User: The target is an endopeptidase from Cupriavidus, possibly just one domain of it: MNGYDPTDIRAQERARHEQARKGEHDQRVLLDDVSRLMSRKEGRRFVRHLLGAAGTYQSCFSTNALQMAHSEGKREIGQYLLVLIQQACPERYLEMLSEHMKDERSSDRPNAN

The starting binder is a nanobody: EVQLVESGGGLVRAGGSLRLSCAASLRSPSLIVQAMGWFRQDPGKEREFVAAINMGNGSTSYPDSVKGRFTISKDNARNAVYLQMNNLKPEDTAVYYCAVGLLNQPTGLFLLYWGQGTQVTVSS

The predicted pose of the binder on its target:
């Protein structure tokens, strides 16, 4: 096939559509991979370790975000991972919370009001 | 920001059934409920995961200890979830807490809120 078609604009448009389709496919694969990882206890343990290493949490999964996140690069990766979990399988995040609580030494319960 | 209203607990004999309800009242239109679930806790023990549901696509998760006996369902219009608990055992006795995971759209943060808890007691 020749690449010098007078419809170069159409060729560019097809390439743009194909690139967008590839991007959508890659994102769906990523979210599927996250869901599969989070579906297993070993996977949730690994993800919890990464979230901890990134400095994502200061305590047992506090919901009040520290918007004044003080040291940003590692936190940004942890927050991105949370976004991926949120998009793929937020129900598995709730499940992971129980596994995190079992590993925590303090019996710090959520504040009851 | 968020109020959780739990109901449906009580005393039941082993083998019986109970249905728990939890509704989330959002005080800001910028909050989006993404997932809801249930945890349980005996005094002096750690809180245990019981069930969760993806409020968008309905995907559910359960630990082996309740799988097949408990069913979580949702009502998105009310931001509510229900836990149908069948074939209850004395080991299921606990305070059951509703949990809700929210997206705060302005900040992009995922927030977690807990209910006050409702007692479930299963007598042998």
């Amino acid at each position: 096939m020749n690449g010098y078609d007078p419809t170069d604009i159409r060729a560019q448009e097809r390439a743009r559509h194909e690139q967008a389709r590839k991007g959508e496919h890659d994102q769906r694969v990523l979210l599927d991979d996250v869901s599969r990882l989070m579906s297993r206890k070993e996977g949730r343990r690994f993800v919890r370790h990464l979230l901890g290493a990134a400095g994502t949490y200061q305590s047992c999964f506090s919901t009040n975000a520290l918007q004044m996140a003080h040291s940003e690069g590692k936190r940004e990766i942890g927050q991105y991972l949370l976004v991926l979990i949120q998009q793929a399988c937020p129900e598995r995040y709730l499940e992971m919370l129980s596994e995190h609580m079992k590993d925590e030494r303090s019996s710090d319960r959520p504040n009851a009001n | 920001e968020v109020q959780l209203v739990e109901s449906g607990g009580g005393l039941v004999r082993a083998g019986g059934s109970l249905r728990l309800s939890c509704a989330a009242s959002l005080r800001s239109p910028s909050l989006i409920v993404q997932a809801m679930g249930w945890f349980r806790q005996d005094p002096g023990k750690e809180r245990e995961f019981v069930a969760a549901i993806n409020m968008g696509n309905g995907s559910t998760s359960y630990p082996d200890s309740v799988k097949g006996r408990f069913t979580i369902s949702k009502d998105n219009a009310r931001n509510a979830v229900y836990l149908q608990m069948n074939n209850l055992k004395p080991e299921d006795t606990a305070v059951y807490y509703c949990a809700v995971g929210l997206l705060n759209q302005p900040t992009g943060l995922f927030l977690l809120y807990w209910g006050q808890g409702t007692q479930v007691t299963v007598s042998s």

How does it sit?

Model: It lies along a mostly helical stretch of the target. Numbering each chain sequentially, the binder's Phe39, Phe49 and Ala52 gather around the target's Leu94, while its Phe110 rests on Gln86 and Tyr93. Binder Asn54 hydrogen-bonds to Glu91, and Ser61 to Arg92 and Glu95. All structures and changes in binding here are predicted, not measured. Each variant mutates the parent, meaning the best binder so far.

User: I'm tempted to drop the variant with Leu111→Gly, Leu112→Arg and Tyr113→His. Would that mean missing a better binder?

Model: No, drop it; predicted binding declines sharply, and no reliable pose emerges. Of these CDR3 residues, only Leu112 has a steady contact in the parent, with the target's Leu97. A charge may suit that greasy spot poorly, though any of the three mutations could be responsible.

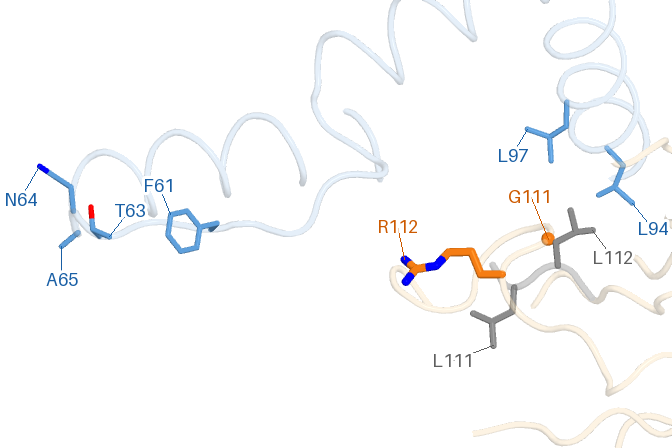
Leu112→Arg and Leu111→Gly near target Leu94 and Leu97, with old side chains gray, new ones orange and target residues blue. Throughout, dashed lines are the polar contacts of just the one model drawn; the description keeps to bonds found in a majority of the models.

User: Where does Phe110→Leu land relative to the parent?

Model: Below it, in the predictions. The CDR3 ring lies against the target's Gln86 and Tyr93, whereas the leucine variant has no dependable pose. Leucine may fit this spot less well, but no contacts are available to show why.

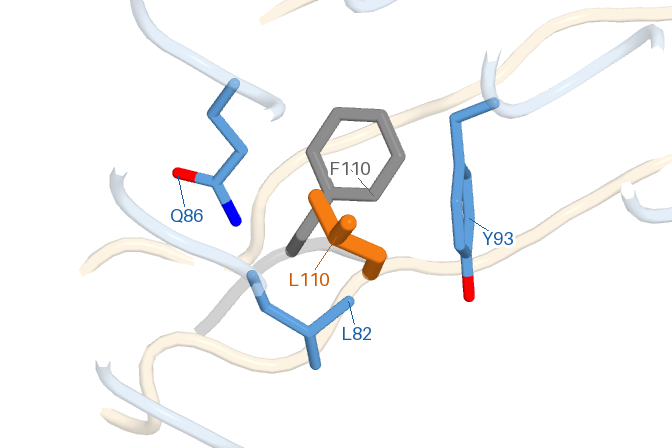
Phe110→Leu beside target Leu82, Gln86 and Tyr93.

User: Were the binder to carry Ala35→Gly, how would it fare?

Model: Likely on par with the parent. This CDR1 alanine sits against the target's Pro90, and glycine only grazes Pro90 and Leu94, so the methyl group seems to contribute little. Alanine stays.

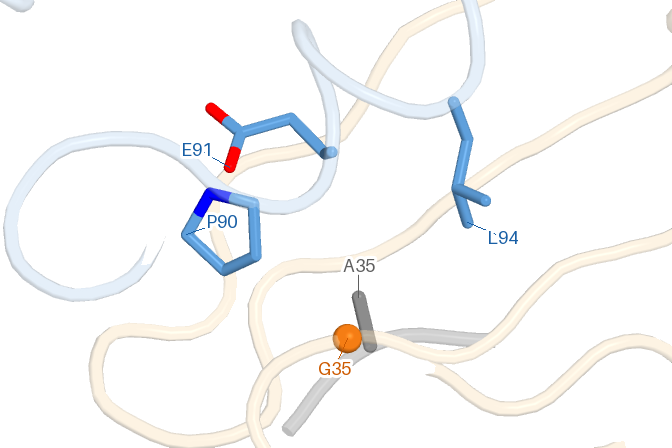
Ala35→Gly near target Pro90, Glu91 and Leu94.

User: Would you expect Gly37→Phe to loosen the binder's hold?

Model: Yes, it is predicted to loosen greatly. Gly37, in CDR1, just brushes the target's Leu94, and with phenylalanine no convincing complex forms. There is probably no room for a ring where neighbouring binder residues already enclose that leucine.

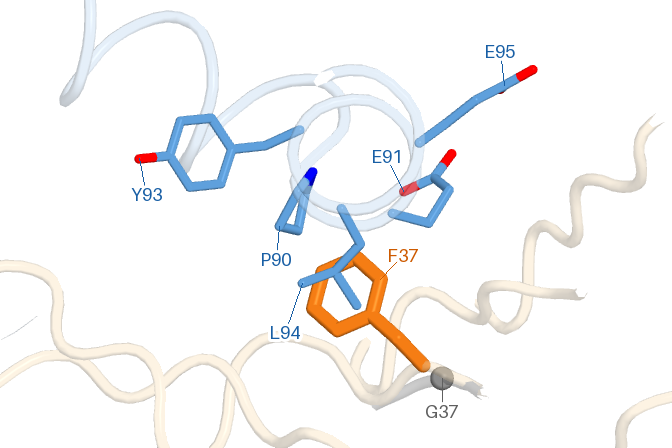
Gly37→Phe laid onto the parent's pose, near target Pro90, Tyr93 and Leu94.

User: Would Gly101→Leu make a stronger or a weaker candidate?

Model: Stronger, by prediction, so it becomes the parent. The CDR3 glycine has no lasting contact, while leucine reaches the target's Pro90 and Tyr93, plausibly filling a hydrophobic gap. The pose shifts: binder Phe110 gains Leu82, Glu46 leaves Lys102, and Phe49 loses its packing and backbone hydrogen bond with Ser98.

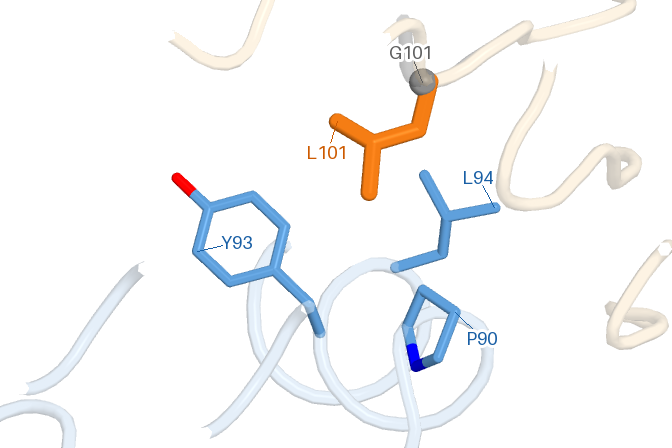
Gly101→Leu beside target Pro90, Tyr93 and Leu94.

User: Which direction does affinity move with Phe110→Tyr?

Model: Nowhere; computed affinity stays about level. Phenylalanine touches the target's Leu82, Gln86 and Tyr93, but tyrosine keeps only Gln86, which binder Gln34 and Leu103 both release. The contacts don't explain why these losses cost so little. Phenylalanine stays.

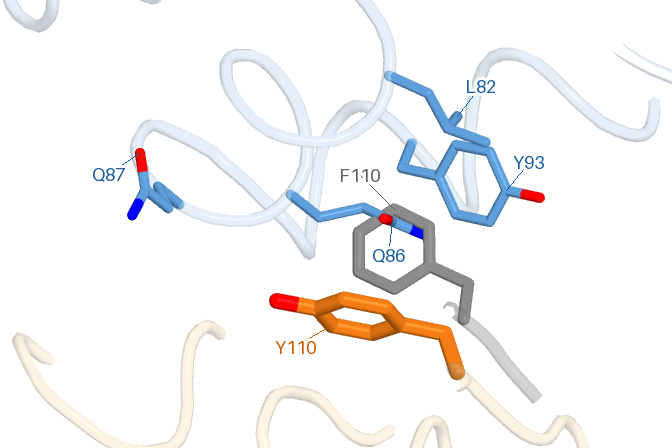
Phe110→Tyr among target Leu82, Gln86 and Tyr93.

User: Would I miss a better binder by skipping Ala52→Ile with Ser59→Gln and Phe110→His?

Model: No, predicted binding falls steeply, with no trustworthy pose. In the parent's CDR2, Ala52 nestles against the target's Glu91 and Leu94, and Ser59 skims Glu91. Isoleucine could crowd that spot, or polar histidine could weaken the packing on Leu82 and Tyr93; the effects can't be separated.

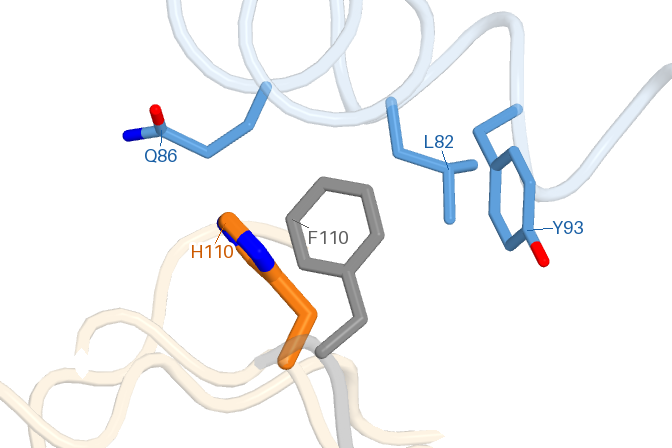
Phe110→His laid onto the parent's pose, near target Leu82, Gln86 and Tyr93.

User: How does Leu109→Ile rank against the parent?

Model: About on par, as modelled, so it isn't kept. This CDR3 leucine leans on the target's Gln79, and isoleucine finds no steady partner. Binder Leu103 also loses Gln86, and Phe110 loses Tyr93, yet the outcome hardly reflects it.

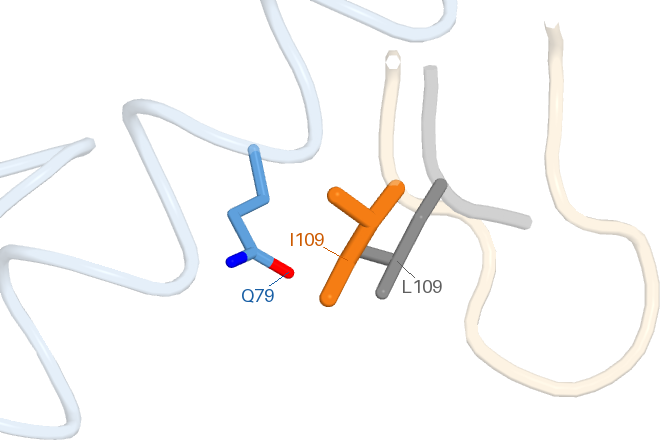
Leu109→Ile near target Gln79.

User: How would a binder carrying Ala52→Arg and Ser59→Tyr fare?

Model: Likely far worse than the parent, and its placement is uncertain. Arginine might seem a partner for the target's Glu91, but it replaces a tiny residue tucked against Glu91 and Leu94, while tyrosine adds bulk nearby. Crowding is a reasonable guess, from either mutation.

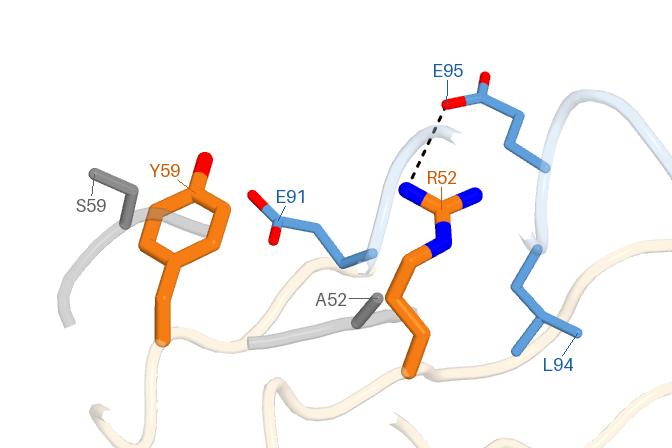
Ala52→Arg and Ser59→Tyr near target Glu91, Leu94 and Glu95.

User: Would Gln34→Phe, Ser61→Tyr and Ala99→Ile together loosen the hold?

Model: Yes, the modelled hold is much looser, with no settled pose. In the parent, CDR1's Gln34 hydrogen-bonds to the target's Gln86, and CDR2's Ser61 to Arg92 and Glu95; Ala99 makes no steady contact. Large rings probably can't reproduce those bonds, though no single mutation can be blamed.

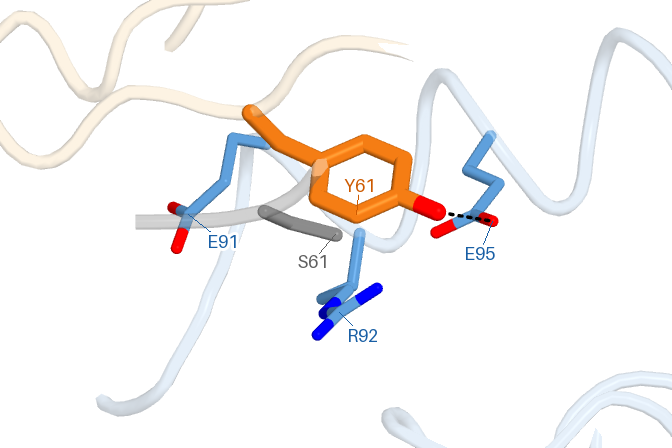
Ser61→Tyr beside target Glu91, Arg92 and Glu95.

User: Is Leu109→Phe a stronger or a weaker candidate?

Model: Neither; it is predicted to be roughly equivalent. The ring rests on the target's Gln79 just as leucine does, so the extra bulk apparently adds nothing here. The parent is unchanged.

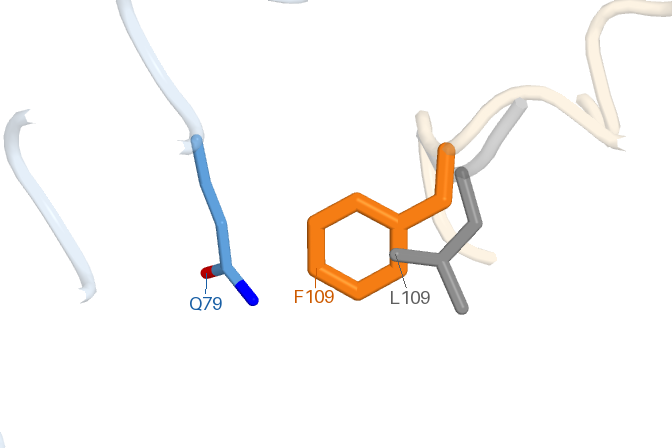
Leu109→Phe beside target Gln79.

User: Which way does affinity go with Gly37→Ser and Ser59→Lys?

Model: Downward, by prediction. Serine only grazes the target's Leu94, as glycine does, and lysine remains at the fringe of Glu91 without forming a salt bridge. Binder Phe39 and Phe49 both lose Leu94. Even a small side chain at 37 may disturb that cluster, although lysine could share the blame.

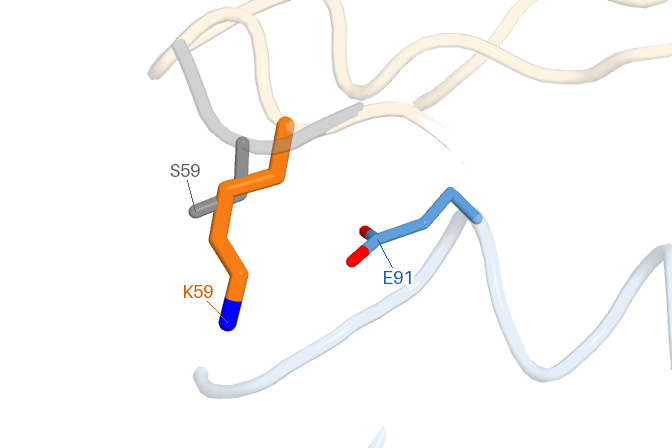
Ser59→Lys near target Glu91.

User: I'm inclined to drop Gln34→Thr with Phe110→Val. Would I miss a better binder?

Model: Yes, keep it; it is predicted to bind better and becomes the parent. Threonine retains the hydrogen bond to the target's Gln86 and the packing on Pro90, though it no longer packs against Gln86. Valine holds Leu82 and Gln86 but gives up Tyr93. Binder Leu101 gains Gln86 as Leu103 loses it, and Phe49 recovers its backbone bond to Ser98. The pair may let the interface settle better, but neither mutation can take the credit alone.

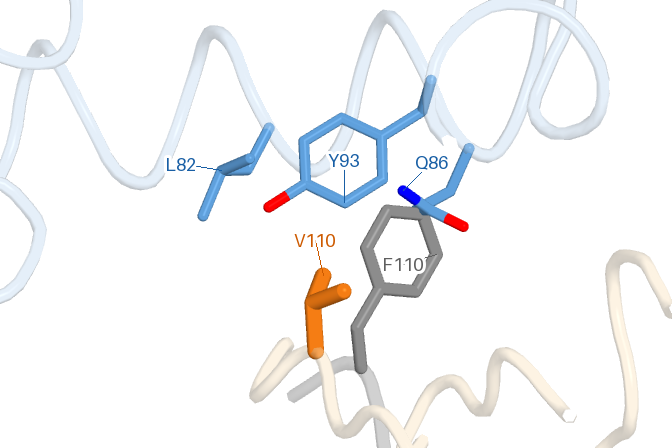
Phe110→Val among target Leu82, Gln86 and Tyr93.

User: Where does Leu101→Asp with Leu103→Gln land?

Model: Far below the parent in the predictions, without a credible pose. Leu101 now covers the target's Gln86, Pro90, Tyr93 and Leu94, while Leu103 skims Val83. Burying a charge on that largely hydrophobic patch is probably costly, though glutamine may contribute.

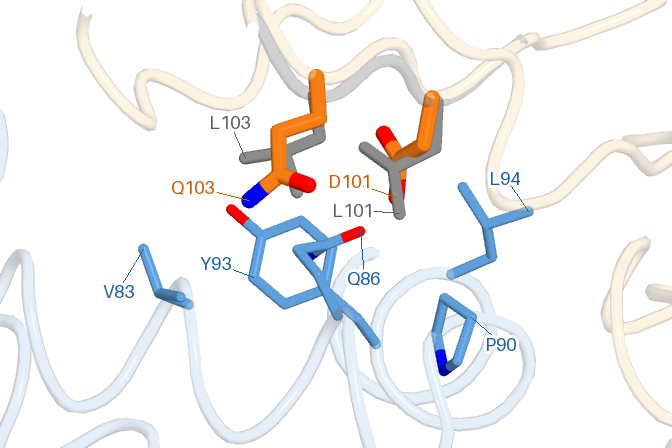
Leu101→Asp and Leu103→Gln laid onto the parent's pose, near target Val83, Pro90, Tyr93 and Leu94.

User: Suppose the binder carried Ser61→Gln, Leu101→Trp and Gly108→Thr. How would it do?

Model: Likely much worse, and no clear binding mode emerges. Tryptophan may overfill leucine's niche, and glutamine may be too long for serine's bonds to the target's Arg92 and Glu95. Threonine could also strain CDR3 where glycine brushes Gln79 and Val83. Which matters most is unresolved.

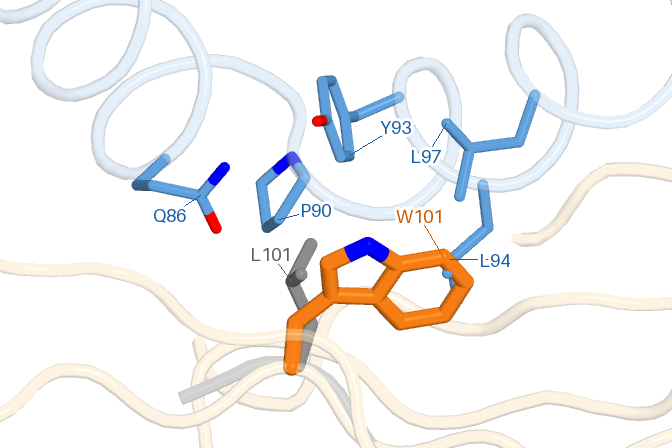
Leu101→Trp laid onto the parent's pose, among target Gln86, Pro90, Tyr93 and Leu94.

User: Would you expect Leu103→Phe, Val110→Phe and Leu112→Val to loosen the hold?

Model: No, they are predicted to tighten it, making this the new parent. Phe103 settles on the target's Val83 and Gln86, and Val112 on Leu97, where the leucines made only glancing contacts. The restored Phe110 adds Ile85 and Tyr93 to Leu82 and Gln86, and its backbone hydrogen-bonds to Tyr57.

Binder Thr107 gains a backbone bond to Gln79, Leu109 meets Tyr57, and Thr34 packs against Gln86. Against that, Phe49 loses its Ser98 bond and Leu101 leaves Gln86. Broader CDR3 packing probably explains the gain, which belongs to the three mutations together.

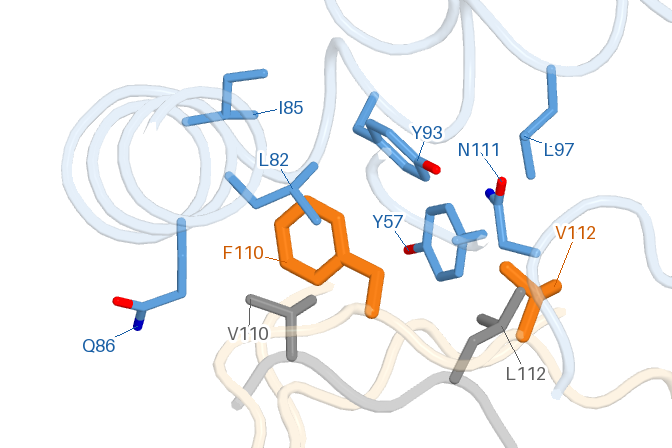
Val110→Phe and Leu112→Val with target Tyr57, Leu82, Ile85, Gln86, Tyr93 and Leu97.

User: Would Thr34→Asn, Leu101→Ile and Leu109→Phe give a stronger or a weaker candidate?

Model: Weaker, according to the predictions. Phe109 spreads from the target's Tyr57 to Thr56, Arg75, Gln79 and Leu82, while binder Ala35 gains Glu91 and Phe103 gains Leu82. But position 34 loses Gln86, position 101 loses Pro90, and Phe110 loses its bond to Tyr57. Those central losses may outweigh the new contacts.

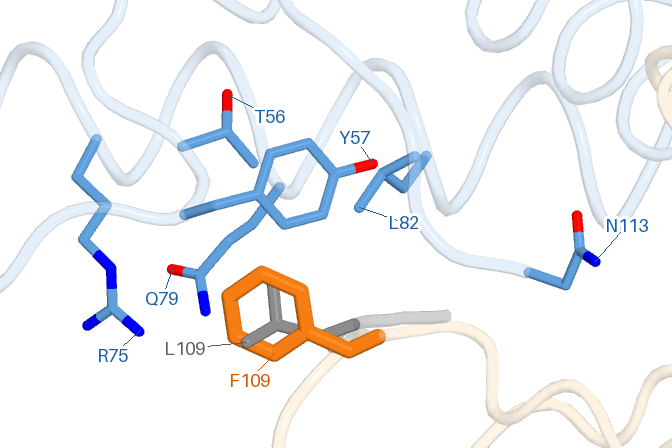
Leu109→Phe among target Thr56, Tyr57, Arg75, Gln79 and Leu82.

User: Which direction does affinity take with Thr34→Gln, Phe103→Leu and Leu109→Arg?

Model: Downward, as computed. Glutamine adds a hydrogen bond to the target's Gln86, arginine keeps leucine's contact with Tyr57, and binder Ala35 gains Glu91. However, Leu103 fails to hold Val83 and Gln86, Phe110 loses Ile85 and its Tyr57 bond, and Phe49 leaves Leu94. The thinner packing plausibly costs more than the new bond returns.

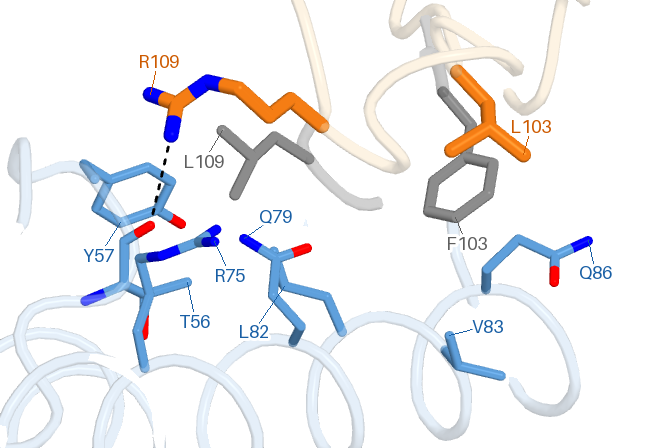
Leu109→Arg and Phe103→Leu near target Tyr57, Gln79, Val83 and Gln86.

User: So which design is best overall, and what does this target want?

Model: The best carries Gln34→Thr, Gly101→Leu, Leu103→Phe and Leu112→Val, with Phe110 as at the start. It is predicted to bind far better than the starting nanobody, through a confidently modelled interface: EVQLVESGGGLVRAGGSLRLSCAASLRSPSLIVTAMGWFRQDPGKEREFVAAINMGNGSTSYPDSVKGRFTISKDNARNAVYLQMNNLKPEDTAVYYCAVLLFNQPTGLFLVYWGQGTQVTVSS

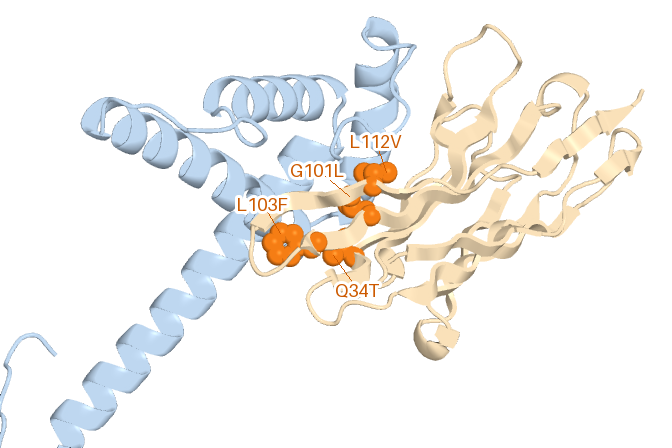
The whole final complex, with the target pale blue, the binder pale orange and side chains that differ from the start as orange spheres.

The predictions favor hydrophobic CDR3 side chains along the target's helical face. The clearest case is binder Leu101, on Pro90, Tyr93 and Leu94. Phe103 on Val83 and Gln86, Phe110 on Leu82, Ile85, Gln86 and Tyr93, and Val112 on Leu97 are supported as a group, as is compact Thr34 beside Gln86 and Pro90 together with its companion mutation. Position 110 also accepts tyrosine or, alongside Thr34, valine, but leucine does worse.

They also favor keeping binder Phe39 and Phe49 on the target's Leu94, with Gly37 and Ala52 small beside them, and polar Asn54 and Ser61 bonding to Glu91, Arg92 and Glu95. Single mutations at binder positions 35 and 109 change little. Avoid a ring at 37 and, on the weaker evidence of combined mutations, bulk at 52, 59 or 61, a charge at 101 or 112, and tryptophan at 101.